# Shaping a nanobody against a TfoX domain

The target is a bacterial TfoX N-terminal domain-containing protein.

Target sequence: MFGGYGLYHCSKFFGIIHKGRLYFKVTPKTISLYKGHGMKPFRPNAKQTLKSFYEMPPDILEDAERLVAWAQEAGKK

Starting nanobody, numbered sequentially along the chain: EVQLVESGGGLVQPGGSLRLSCTASGMISGLILMGWYRQAPGNQRELAATIFVDGSTRYADSVKGRFTISRDKNTVYLQMNSLKPEDTAVYYCHLLLLNSGFRFGSYWGQGTQVTVSS

Predicted complex (target, then binder):
Amino acid sequence: MFGGYGLYHCSKFFGIIHKGRLYFKVTPKTISLYKGHGMKPFRPNAKQTLKSFYEMPPDILEDAERLVAWAQEAGKK
Amino acid sequence: EVQLVESGGGLVQPGGSLRLSCTASGMISGLILMGWYRQAPGNQRELAATIFVDGSTRYADSVKGRFTISRDKNTVYLQMNSLKPEDTAVYYCHLLLLNSGFRFGSYWGQGTQVTVSS
Repeated sequence: MFGGYGLYHCSKFFGIIHKGRLYFKVTPKTISLYKGHGMKPFRPNAKQTLKSFYEMPPDILEDAERLVAWAQEAGKK
Repeated sequence: EVQLVESGGGLVQPGGSLRLSCTASGMISGLILMGWYRQAPGNQRELAATIFVDGSTRYADSVKGRFTISRDKNTVYLQMNSLKPEDTAVYYCHLLLLNSGFRFGSYWGQGTQVTVSS
């Protein structure tokens, strides 16, 4: 593990906290929302990119309803 | 129900220091982060500092090196040093929870005024 803190819902790993940033698992249905806010895939180091996790935009963190909409596929079982 | 109570705001001269605190009460389960946002008159609310459940932190560029966020259980602190007139704003405590039902709870304090003026 690259030292991140894992977020789970019903045993599904859907999110990562790493070095002061929050990342959610994305799908083809949600990735455009992240990219539309200029967010990039999670890079735990210079050589690795985890393309299935994107950083959550800071302005979305303050609004729980928008946050749920962004996380829906990430946490679904 | 979760309630957030801020304290520590006030009037201070440029170069001075203040320490804000915020205590969360009620059912605190599934903590993701606590933090401080600020809003100056005529501006949009902006993030100042966040501390995540794993202890990692994030700061706005405008306060980095001058502000330090820390957490002791359900209380979050913001140590503000080398204050400038542009730091004048209402500071809001923020808390984000995720409960077992995949429900996020976003909670805000009432705000505490910080004024930096000679």

Every structure and binding outcome here is computed rather than measured.

## CDR2 and its CDR3 neighbours

Does R58→D make the nanobody bind more strongly than the starting design? No, predicted binding weakens. In CDR2, R58 forms a salt bridge with target E55, despite lying near the positive target R21. Aspartate would face E55 with a like charge, a plausible cost, though the mutant cannot be placed reliably.

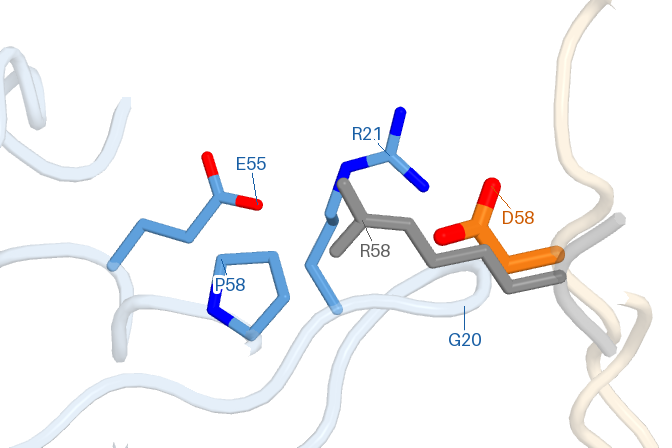
R58→D near target R21 and E55, with the old side chain gray, the new one orange and target residues blue. The close-ups each come from a single predicted structure, whose polar contacts are dashed; a bond that most other predictions lack is treated as absent in the text.

Is it true that F52→T with G101→Q leaves binding unaffected? No, binding is expected to drop. CDR2's F52 rests against target I17 and G20, while CDR3's G101 only grazes target H9. Losing the ring may explain it, but the mutations come together and the mutant's position is uncertain.

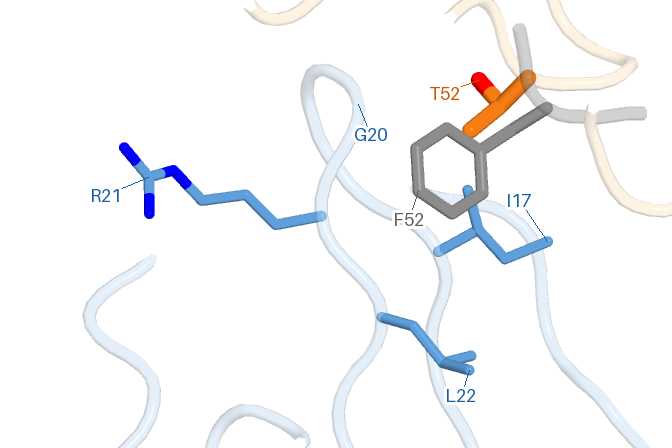
F52→T beside target I17, G20 and L22.

Would V53→L with S106→K make the binder better? Probably not; it looks far worse in the prediction. CDR2's V53 sits against target Y5, and CDR3's S106 just brushes target A64. Either larger side chain could crowd the interface, but no dependable complex emerges to show which.

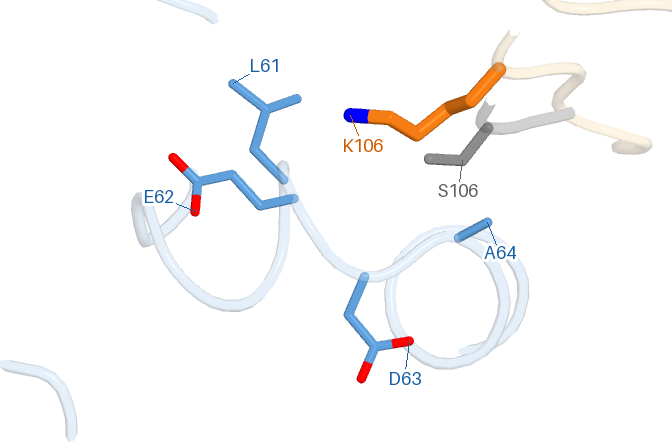
S106→K near target E62, D63 and A64.

Does R58→Q bring stronger binding? No, modelled binding weakens, and the mutant's placement is unclear. Glutamine is neutral, so charge repulsion cannot explain both mutants at this position. Arginine's reach or positive charge may be what is missed.

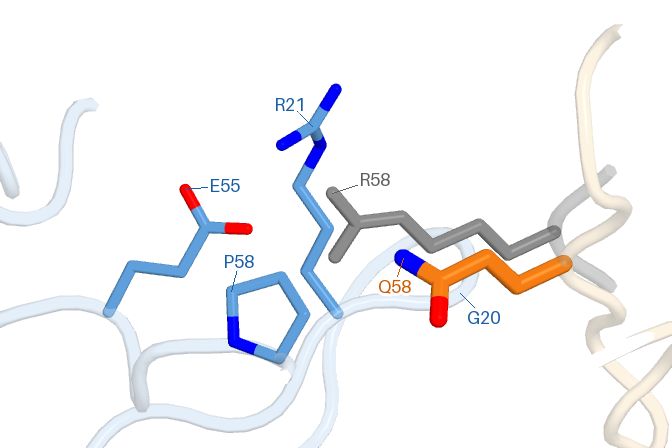
R58→Q near target G20, R21 and E55.

Would F52→N leave binding as it is? No, predicted binding drops sharply. No reliable arrangement is found, but asparagine, like threonine, is smaller and more polar than phenylalanine. The patch around target I17 and G20 seems to prefer a broad, nonpolar partner.

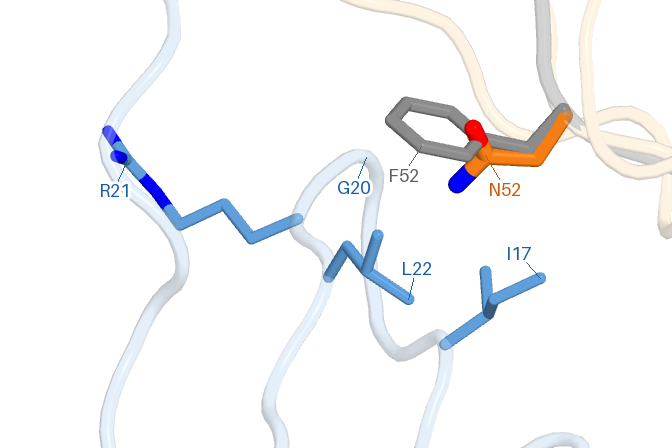
F52→N, laid onto the earlier design's pose, beside target I17 and G20.

## Along CDR3

Would L96→Y with G101→H improve the binder? Probably not; the computed result is far worse. The binder's L96 nestles against L67 on a target helix, where tyrosine may be too bulky. Replacing G101 could also restrict the loop. With the complex uncertain, neither explanation can be singled out.

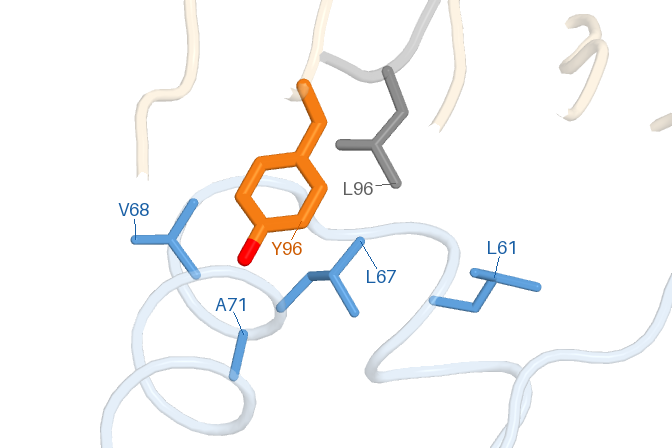
L96→Y among target L61, L67, V68 and A71.

Does F102→W strengthen binding? Yes, stronger binding is predicted, and this mutant becomes the working design. Tryptophan keeps phenylalanine's contacts with target H9, F14 and G75 and also reaches A74. The backbones of binder W102 and F104 gain hydrogen bonds to target Q72, and binder L98 now meets target H9. The larger ring apparently seats the loop well enough to offset losses in CDR2: S56's contact with target K19 and R58's salt bridge.

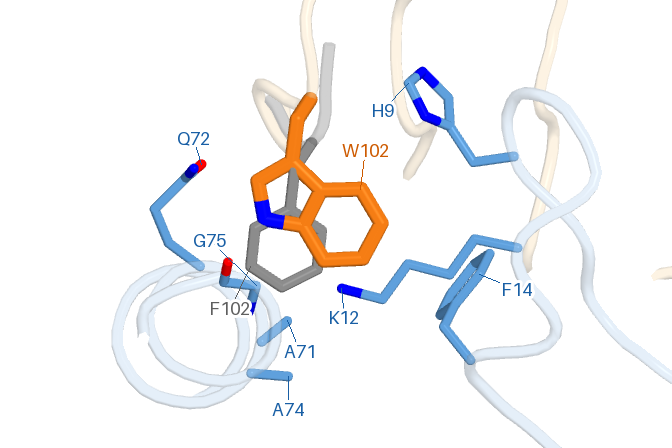
F102→W near target H9, F14, Q72 and A74, with the old binder laid onto the new pose.

Is binding indifferent to S100→E? No, it is predicted to fall. Serine and glutamate both merely skim target H9, so the contacts do not explain the decline.

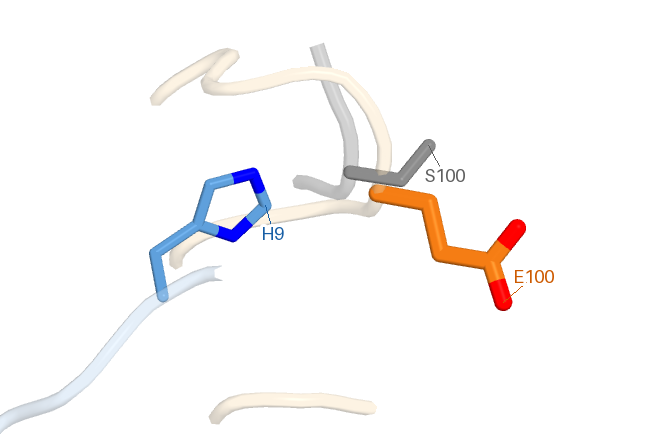
S100→E beside target H9.

Would S100→L make a better binder? Probably not; it is modelled as worse. The backbones of binder L100 and W102 gain hydrogen bonds to target H9. However, binder L47 loses touch with target E62, and binder F52 and R58 with target L61. A gain at one edge may come at the expense of packing elsewhere.

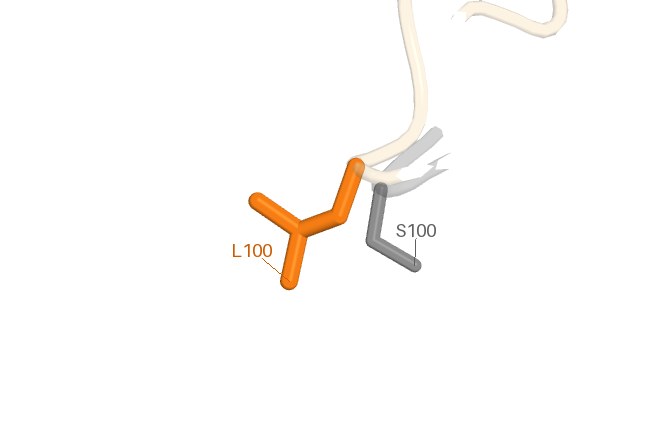
S100→L, with the old binder laid onto the new pose and no target residue close enough to draw.

Do R58→D and W102→P together tighten binding? No, predicted binding weakens greatly, leaving no trustworthy placement. In the working design, R58 lies against target G20 and L61. Aspartate there was already unfavourable, and proline removes both W102's aromatic surface and its backbone NH, so both mutations may contribute.

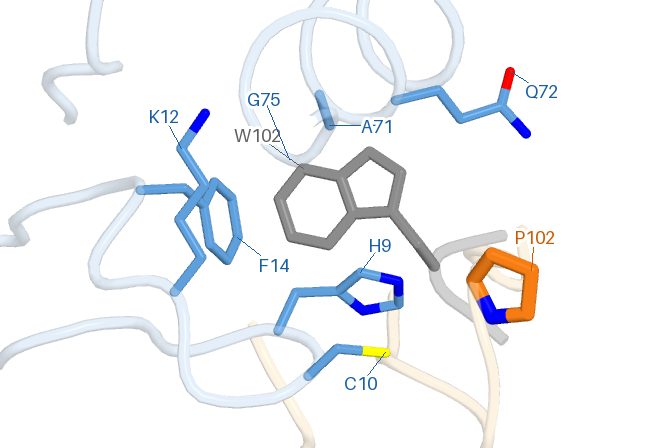
W102→P near target H9, F14, Q72 and G75.

Is it true that F104→L makes no difference to binding? No, a large drop is predicted. The binder's F104 lies among target F14, F24, A71 and Q72. Leucine touches the target helix at V68, A71 and Q72 but misses the aromatic residues, and the backbone hydrogen bonds from binder positions 102 and 104 to Q72 disappear. Being hydrophobic seems insufficient here without the ring's size and shape.

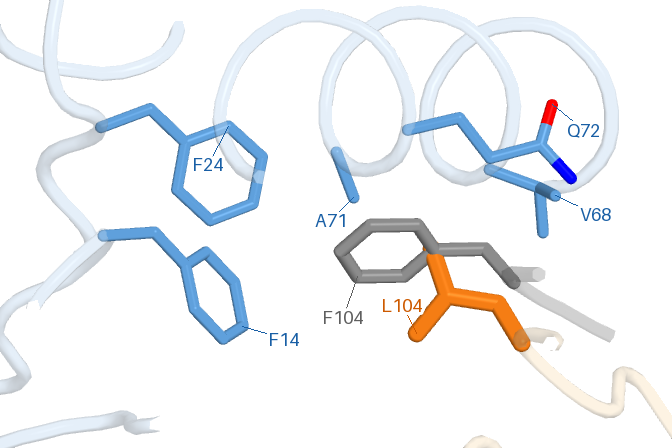
F104→L among target F14, F24, A71 and Q72.

## Facing the target helix and its surroundings

Would L96→Y with S106→A improve on the working design? Probably not; its prediction is far worse, with no clear binding arrangement. The binder's S106 has only glancing contact with target A64 and V68. Both mutants carrying L96→Y fare badly, which suggests a poor fit against target L67, although that mutation is never tested alone.

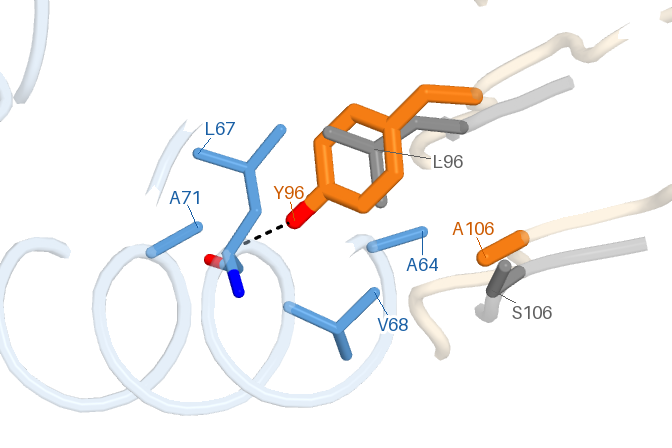
L96→Y and S106→A near target A64, L67 and V68.

Does H94→W bring about stronger binding? Yes, computed binding strengthens, and W94 joins W102 in the working design. At the base of CDR3, histidine contacts target A64, whereas tryptophan spans A64 and L67, probably covering this nonpolar helix face more fully. Elsewhere, binder W102 gains a backbone hydrogen bond to target H9, and binder R58 no longer sits close to the like charge of target R21.

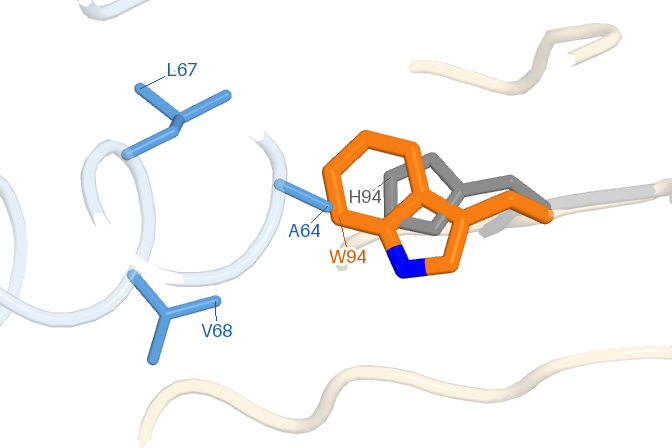
H94→W beside target A64, L67 and V68.

Would binding be unaffected by R58→I? No, it is expected to fall steeply. The binder's R58 now leans on target L61 and donates a hydrogen bond to the backbone of target G20. Isoleucine keeps only the L61 contact. Together with the aspartate and glutamine mutants, this suggests that the site suits a long side chain with a positive, hydrogen-bonding tip.

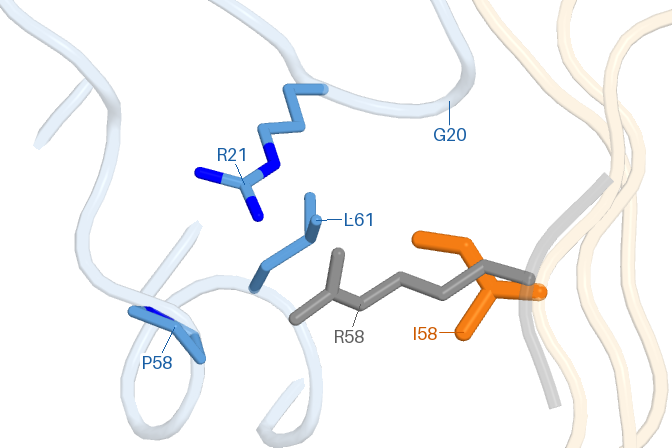
R58→I near target G20 and L61.

## Around the target's H9 strand

Would L98→W make the binder better? Probably not; predicted binding is weaker. Either side chain contacts target H9 and F14, but with tryptophan, binder N99 and W102 lose their backbone hydrogen bonds to H9. The extra bulk may push CDR3 off the strand.

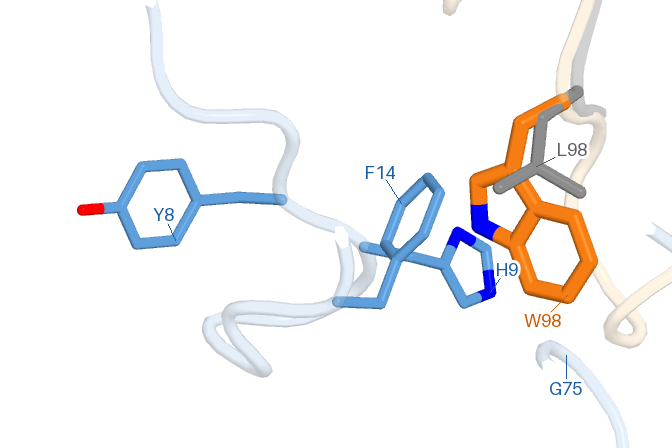
L98→W beside target Y8, H9 and F14.

Does W102→S give stronger binding than the working design? No, modelled binding weakens. Serine touches and hydrogen-bonds to target H9 but gives up target F14, A74, G75 and the bond to Q72. Binder Y37, N99 and S100 also lose hydrogen bonds. New contacts from binder I32 and F52 apparently cannot make up the difference.

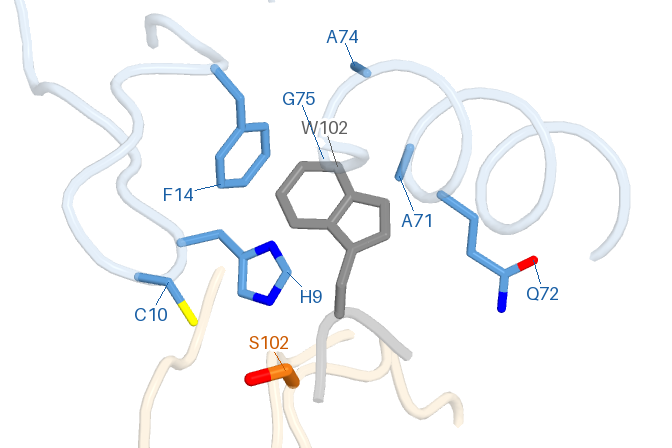
W102→S near target H9, F14, A74 and G75.

Is it true that L98→T with S100→D leaves binding unchanged? No, predicted binding rises, and both mutations are kept. Binder T98 retains target F14, reaches target L7 and Y8, and hydrogen-bonds to Y8's backbone, while its own backbone bonds to target H9. Binder D100 loses serine's backbone bond to H9 and has no stable target partner.

Binder I32, F52 and W94 gain contacts with target L7, L22 and V68, respectively. Meanwhile, binder Y37 and N99 lose hydrogen bonds, and W102 stops resting against target H9. Threonine's small size and hydroxyl plausibly suit the strand, but neither mutation is tested alone, so the credit belongs to the pair.

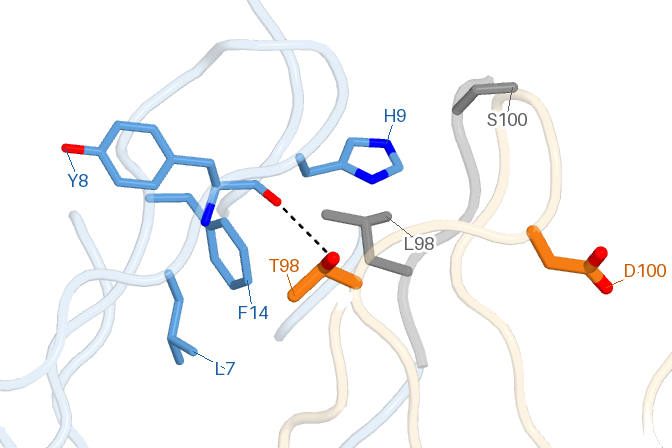
L98→T and S100→D near target L7, Y8, H9 and F14.

## The whole interface

The best design carries H94→W, L98→T, S100→D and F102→W. It is predicted to bind far better than the start, with a confidently modelled interface.

Its sequence: EVQLVESGGGLVQPGGSLRLSCTASGMISGLILMGWYRQAPGNQRELAATIFVDGSTRYADSVKGRFTISRDKNTVYLQMNSLKPEDTAVYYCWLLLTNDGWRFGSYWGQGTQVTVSS

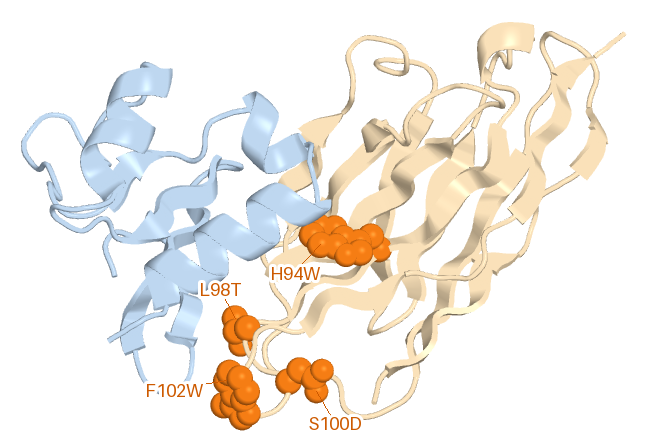
The final complex, with the target pale blue, the binder pale orange and side chains that differ from the start as orange spheres.

The predictions favour nonpolar coverage of the target helix running through A64, L67 and A71, supplied by binder W94, L96 and an aromatic F104. Tryptophan is also the best residue tried at binder position 102, although in the final model its contact is a backbone hydrogen bond to target H9, while F104 covers target H9, F14 and G75. Along the target strand from L7 to H9, they favour close hydrogen bonding, seen with a compact T98 accompanied by D100.

In CDR2, the preference is for F52's ring against target I17, G20, L22 and L61, and for arginine at 58. The predictions argue against shrinking the binder's aromatics at 52, 102 or 104, replacing R58, putting tryptophan at 98, or placing glutamate or leucine at 100. More tentatively, they also disfavour tyrosine at 96.